How does a nanobody grip a helical surface where oily side chains lie among charged and polar ones? This site, on a bacterial cytoplasmic protein, mixes leucines and a methionine with glutamates and amides. Covering the first kind is generally rewarding, while stripping water from the second has a price.

The target sequence: MPNTADKQTSPQQELIDAINQIMPFGKYQGRRLLELPEPYLVWFHKEGFPNNKLGRQLALIYEVKLNGLEGMLKPLLKRKAPK

The starting nanobody: QVQLQESGGGLVQPGSSLRLSCAASGFTSILYVIHWVRQAPGKGPEWVSIILVVLDETNYATSVKGRFSISRDNPSKTLYLQMNSLRPEDSAVYYCARLKGGPGVDLNDLGVYGYRGQGTQVTVSS

In silico complex, binder last:
């Protein structure tokens, strides 16, 4: 059967996970990554994102802000809130 | 490296339709964002539309909203700009492009689109 029941690592899910991730340390601990100030993300970009999952998520959020996509992605935060 | 190639331009009459293609390769980010930008002779560049491919989300400049739409053949392969009800003022060179980075960009400035092709000419003339 051509059932495409996919892995849980889809690009869509990876993006959704990143925007809903909580910053686990530092000055902005406890904020969603999407809510981090752009200058803070620019600093990470310049110095290097951590070499781990969080770092990849921060890099993704940096690109989101660079492209002005916060408004387009805010509805995906609501998807988490109902449950 | 990111490579973008536009095609499908041509000479058409007002009211006609035309579909442009954007062949894209070399993307390394799941945040796959493509812009369409156009420039007519003697005018400044004009942002036309954006697609966030991973979510299939789009937005359009007010001058083309309702007449232009973006579609794709398969995620991450070819993007199309469907242009309906074409007007003489739509005549321009059209680029599909990706931003090259930098804070606070002006989408009506071709310099912010470090990744784009040679463009494809659209001419709408009676």
């Amino acid at each position: 059967m051509p059932n495409t029941a996919d892995k849980q690592t889809s690009p869509q899910q990876e993006l959704i996970d990143a925007i809903n991730q909580i910053m686990p340390f530092g000055k902005y601990q406890g904020r969603r990554l999407l809510e981090l100030p752009e200058p803070y993300l620019v600093w990470f970009h310049k110095e290097g994102f951590p070499n781990n999952k969080l770092g990849r998520q921060l890099a993704l959020i940096y690109e989101v802000k660079l492209n002005g996509l916060e408004g387009m992605l805010k509805p995906l935060l609501k998807r988490k809130a109902p449950k | 490296q990111v490579q973008l190639q536009e095609s499908g331009g041509g000479l058409v009459q007002p009211g006609s339709s035309l579909r442009l293609s954007c062949a894209a390769s070399g993307f390394t980010s799941i945040l796959y964002v493509i812009h369409w930008v156009r420039q007519a002779p003697g005018k400044g560049p004009e942002w036309v539309s954006i697609i966030l491919v991973v979510l299939d989300e789009t937005n359009y400049a007010t001058s083309v909203k309702g007449r232009f739409s973006i579609s794709r053949d398969n995620p991450s392969k070819t993007l199309y700009l469907q242009m309906n009800s074409l007007r003489p003022e739509d005549s321009a060179v059209y680029y599909c492009a990706r931003l090259k980075g930098g804070p606070g960009v002006d989408l009506n400035d071709l310099g912010v689109y470090g990744y784009r092709g040679q463009g494809t000419q659209v001419t709408v003339s009676s």

All structures here were computed, and the verdicts came from predictions about the interface rather than measurements of affinity. In each round, a script edited the best design so far, called the parent. Numbering runs sequentially along each chain, not by an antibody scheme, and residues belong to the nanobody unless marked as the target's.

Round 1 assessed P103I and G111S together in CDR3, and the variant was predicted to bind about as strongly as the parent. Proline had grazed target E38 and L66, whereas isoleucine rested against both, plus target Y62 and K65. Position 111 made no lasting contact either way. The added contact brought no evident benefit, and neither edit was kept.

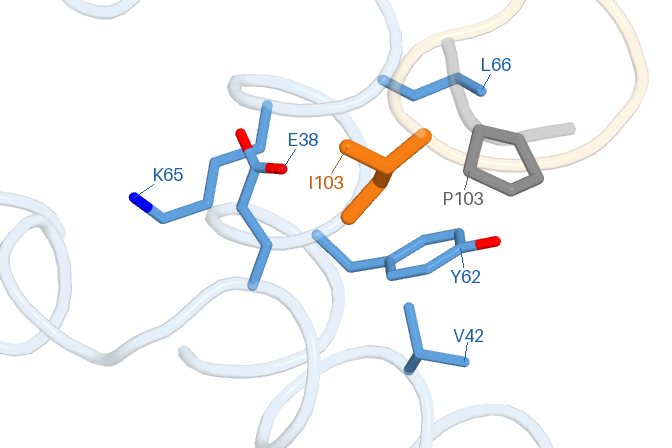
P103I, with the old side chain gray, the new one orange, and target E38, V42, Y62, K65 and L66 blue. Throughout, dashed lines are the polar contacts of just the one model drawn; a bond that most other predictions lack is treated as absent in the text.

In round 2, due to E57L in CDR2, the modelled interaction was reinforced. Both side chains lay against target M72, but leucine probably suited that nonpolar neighbor better than a charged carboxylate did. Nearby, L52 shifted from target M72 to target L69. This variant became the parent.

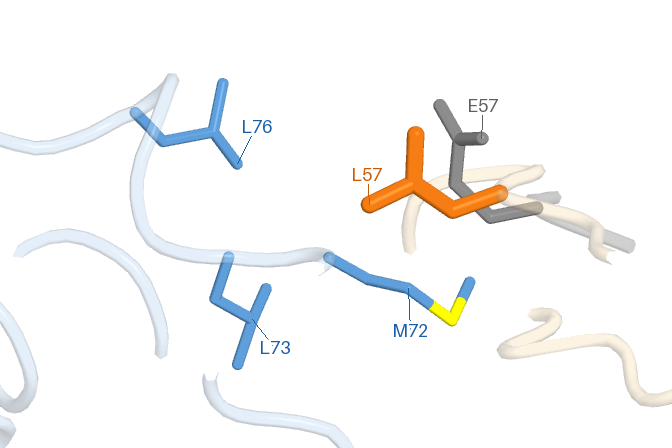
E57L beside target M72, L73 and L76.

L55D, in round 3, likely made the nanobody a far looser binder, by prediction, and was discarded. Leucine had covered target Q12 and L15, and with aspartate no reliable binding arrangement emerged. Putting a charge against the target's leucine was a plausible cause.

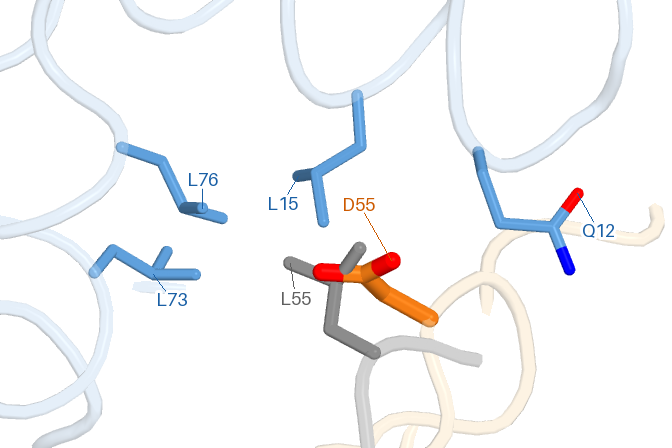
L55D with target Q12, L15, L73 and L76.

Round 4's G101E was expected to leave binding about as tight as before. Glycine and glutamate alike only brushed target L66, suggesting that this CDR3 position lay at the margin of the site. The parent stayed.

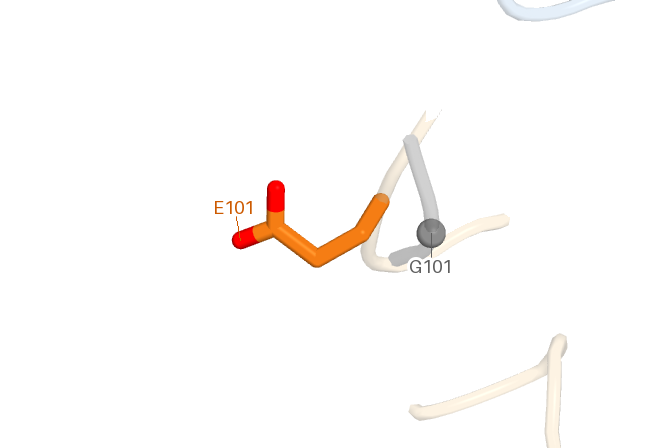
G101E, with no target residue close enough to draw.

Round 5 assessed P103L, and predicted binding roughly matched the parent's. In this parent, proline touched target E38, V42 and L66, and leucine exchanged target V42 for K65. The trade was apparently even, and proline remained.

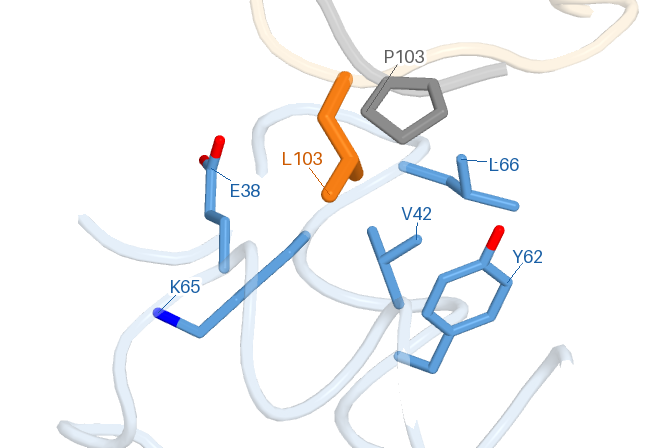
P103L among target E38, V42, Y62, K65 and L66.

With V54W and N59I in round 6, the computed interaction was badly undermined, and both were dropped. V54 had sat against target P11 and Q12, while N59 skimmed target M72. The variant could not be placed with confidence. Tryptophan may have been too bulky, though neither edit was tested alone.

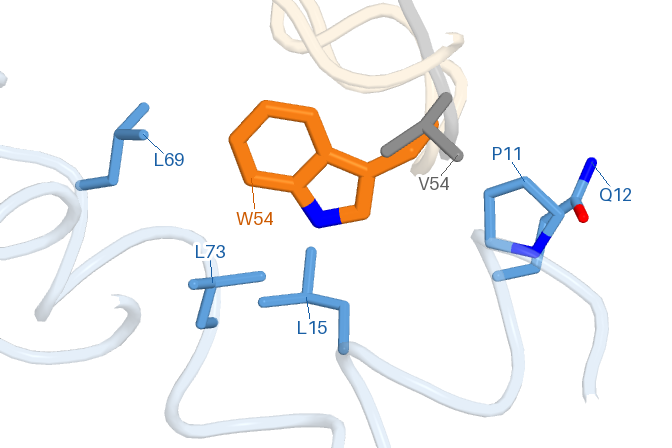
V54W, laid onto the parent's pose, near target P11, Q12 and L15.

S29N in CDR1, round 7's edit, made the modelled binder neither appreciably tighter nor looser. Serine had hydrogen-bonded to target E63, while asparagine only grazed target L60 and E63. That bond was probably worth little, since water can offer a similar one. Serine stayed.

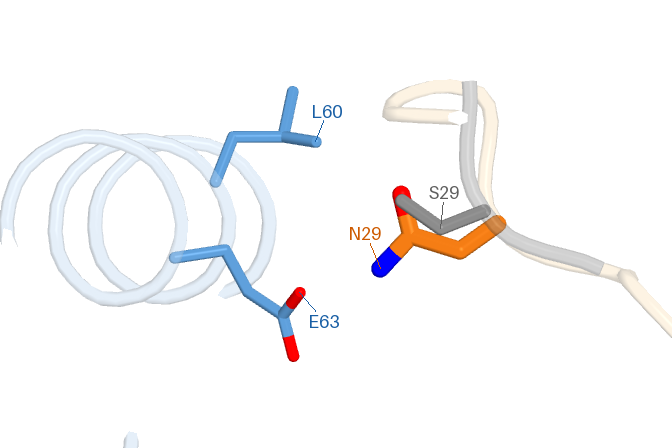
S29N beside target L60 and E63.

In round 8, V33D left the nanobody binding less tightly in the prediction and was rejected. This CDR1 valine had leaned on target N67, but aspartate met target L69 instead. A leucine offers nothing to compensate a partly buried charge, which may explain the loss.

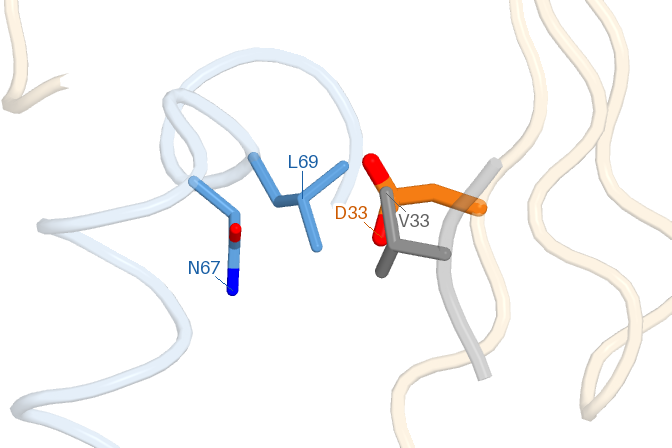
V33D beside target N67 and L69.

Round 9 tested G101V, and the variant was computed to bind about as strongly as the parent. Valine, like glycine, hardly reached target L66, although P103 picked up target Y62. Neither negative charge nor grease seemed to matter at 101, and glycine remained.

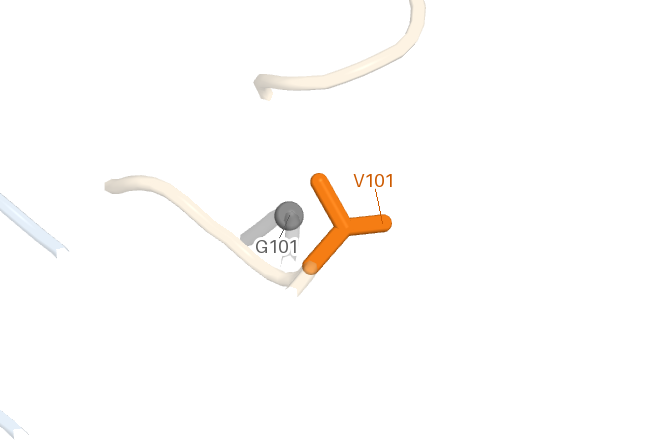
G101V, with no target residue within drawing range.

Due to V33I in round 10, the predicted interaction was strengthened. Isoleucine retained valine's contact with target N67 and also reached target E63 and L69, while L31 let go of target V64. The extra carbon probably filled spare room without the cost of aspartate's charge. V33I joined E57L in the parent.

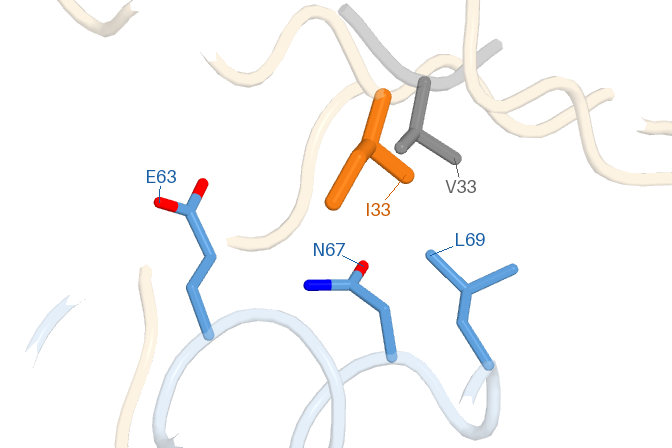
V33I with target E63, N67 and L69.

Round 11's V54A made for a looser predicted binder and was not kept. Alanine still touched target P11, but valine's snug contact with target Q12 gave way to a backbone hydrogen bond. The missing methyl groups likely mattered more than that bond.

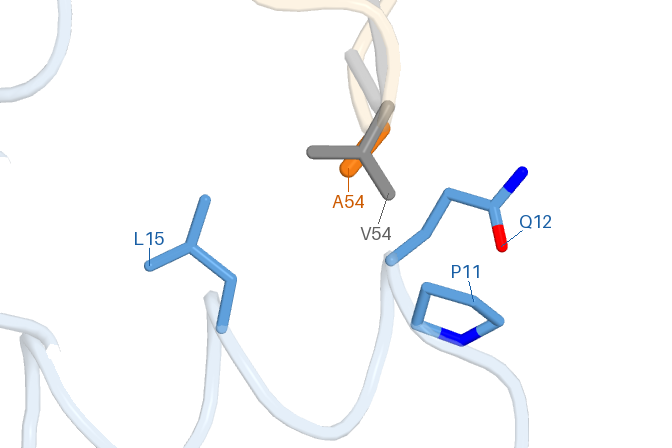
V54A near target P11, Q12 and L15.

S29D, in round 12, probably left the nanobody binding about as tightly, according to the model. Serine by now only skimmed target L60 and E63, and aspartate found no stable partner. There was seemingly little to lose, and the parent was unchanged.

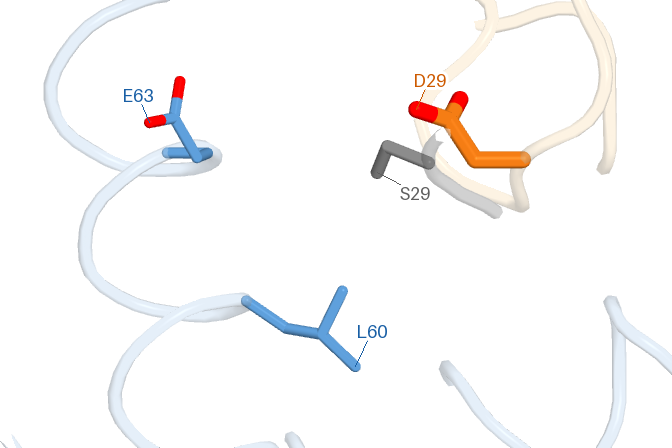
S29D near target L60 and E63.

Round 13 assessed N59W, and the variant was predicted to bind less strongly than the parent. Asparagine had touched target M72. Tryptophan added target L69, and the G104 backbone gained a hydrogen bond to target E38. These contacts did not explain the decline, and the edit was dropped.

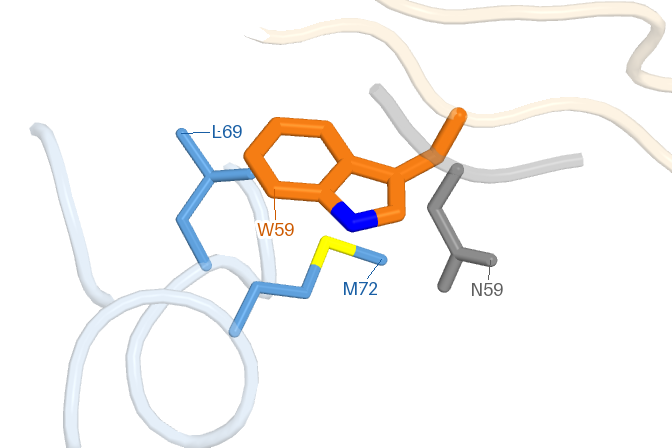
N59W beside target L69 and M72.

With I30V and P103L in round 14, the modelled interaction was weakened, so neither was retained. Valine preserved isoleucine's contacts with target P11, E14 and L60. Leucine at 103 kept target V42 and added target E38, K65 and L66, while L52 lost target L73. Because P103L had been neutral in an earlier parent, a poorer fit at 30 was the likelier, though unproven, cause.

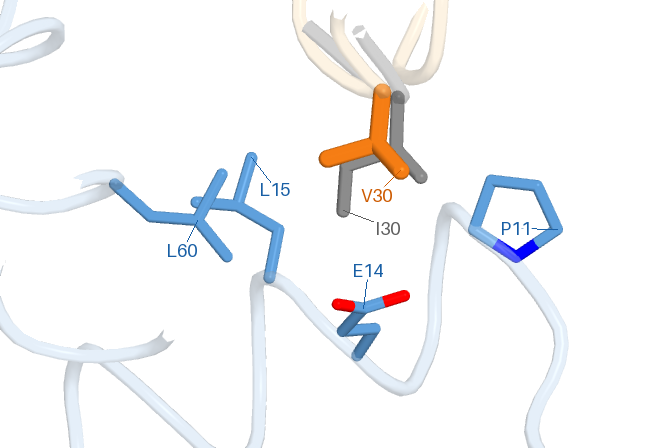
I30V among target P11, E14, L15 and L60.

I30Y, in round 15, was expected to make a looser binder and was set aside. Tyrosine held on to target L60 but gave up target P11 and E14. Its broad, flat ring probably could not settle where the branched isoleucine had.

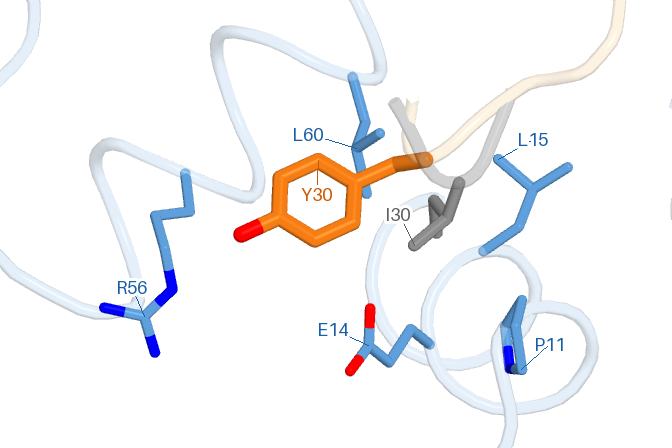
I30Y among target P11, E14, L15, R56 and L60.

Round 16 paired V54Y with L57F, leaving predicted binding far weaker and the parent in place. V54 had contacted target P11 and Q12, and L57 target M72, but the variant had no dependable pose. Either ring could have crowded the interface, although the echo of round 6 cast suspicion on position 54.

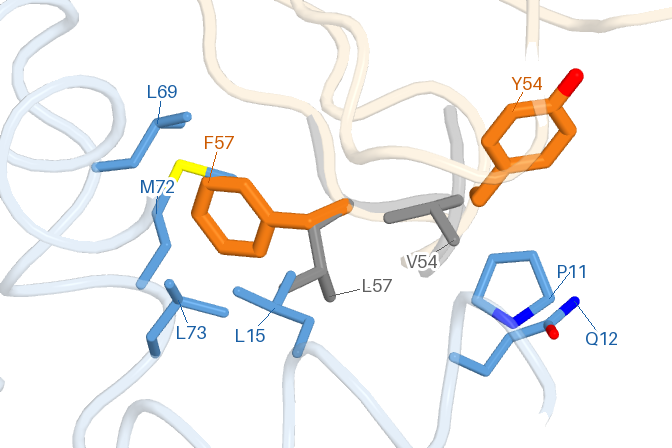
V54Y and L57F, laid onto the parent's pose, near target P11, Q12, L15, L69, M72 and L73.

Round 17 assessed S29D with R98K, and the variant was computed to bind more strongly than the parent. Position 29 traded glancing contact with target L60 and E63 for a seat against target P11. Arginine's salt bridge to target E63 vanished, and lysine found no regular partner. L31 also lost target L15, and L52 lost target L73.

Since S29D alone had been neutral in this same parent, the gain appeared to require R98K, by itself or in concert with D29. The contacts offered no clear reason why. Both edits were carried forward.

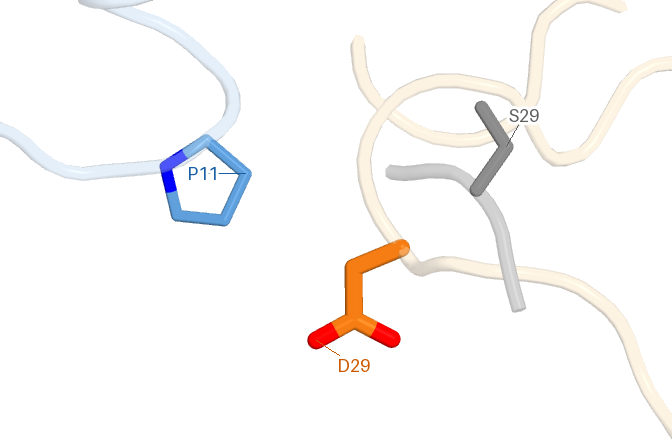
S29D beside target P11, with the old binder laid onto the new pose.

Due to L31Y and L57I in round 18, the predicted interaction was severely undermined, and both were rejected. L31 had lain against target L60 and E63. Tyrosine kept the former, reached target P11 and hydrogen-bonded to target E14. Meanwhile, D29 lost target P11, and I30 lost target E14 and L15.

Position 57 still touched target M72, L52 regained target L73, and the G102 backbone bonded to target Y62. The tyrosine may have displaced its CDR1 neighbors, but L57I could not be cleared of blame.

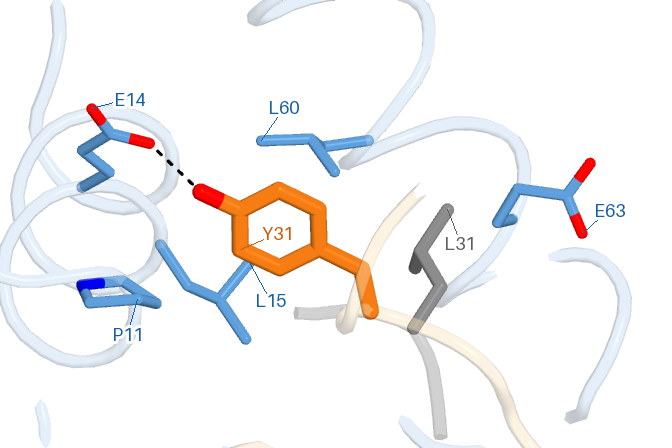
L31Y among target P11, E14, L15, L60 and E63.

In round 19, I33V and P103I likely made a far looser binder, by the model's estimate, and were discarded. Valine kept target N67 but lost target L69, while position 103 swapped target V42 for E38, Y62, K65 and L66. L31 regained target L15 and V64, but D29 lost target P11 and I30 lost target L15. Undoing round 10 plausibly hurt, though the paired edits left each one's share uncertain.

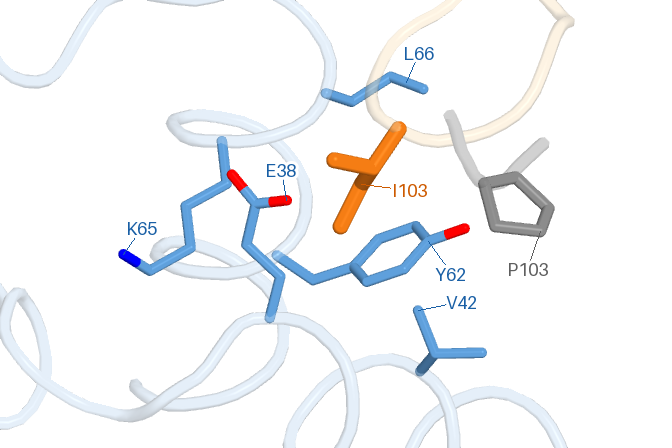
P103I with target E38, V42, Y62, K65 and L66.

The best design overall came from round 17 and carried S29D, V33I, E57L and R98K. It was predicted to bind far better than the starting nanobody, with a confidently modelled interface.

Its sequence: QVQLQESGGGLVQPGSSLRLSCAASGFTDILYIIHWVRQAPGKGPEWVSIILVVLDLTNYATSVKGRFSISRDNPSKTLYLQMNSLRPEDSAVYYCAKLKGGPGVDLNDLGVYGYRGQGTQVTVSS

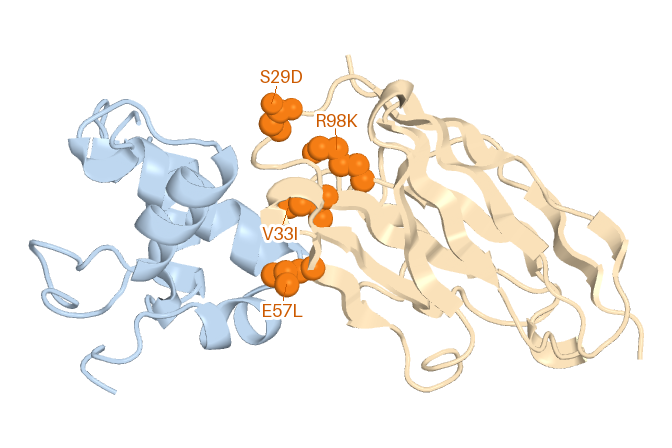
The whole final complex, with the target pale blue, the nanobody pale orange, and side chains that differ from the start as orange spheres.

For this target, the predictions favored medium-sized aliphatic side chains across CDR1 and CDR2. In CDR1, that meant I30 against target P11, E14, L15 and L60, L31 against target L60 and E63, and I33 reaching target N67 and L69. In CDR2, V54 and L55 covered the patch formed by target P11, Q12 and L15, while L57 met target M72. Untested supporting contacts came from I50, L52, L99 and V105, and from a hydrogen bond between H35 and target N67. Lysine was preferred to arginine at 98, at least alongside D29, whereas single edits at 29, 101 and 103 made little difference.

The predictions argued against negative charge at 33, 55 and 57, against trimming 54 to alanine, and against tyrosine at 30 or tryptophan at 59. Paired edits also cast doubt on aromatic rings at 31, 54 and 57, and on shortening I30. What they favored was a close nonpolar fit, with side chains large enough to reach the target's helices and compact enough to leave their neighbors in place.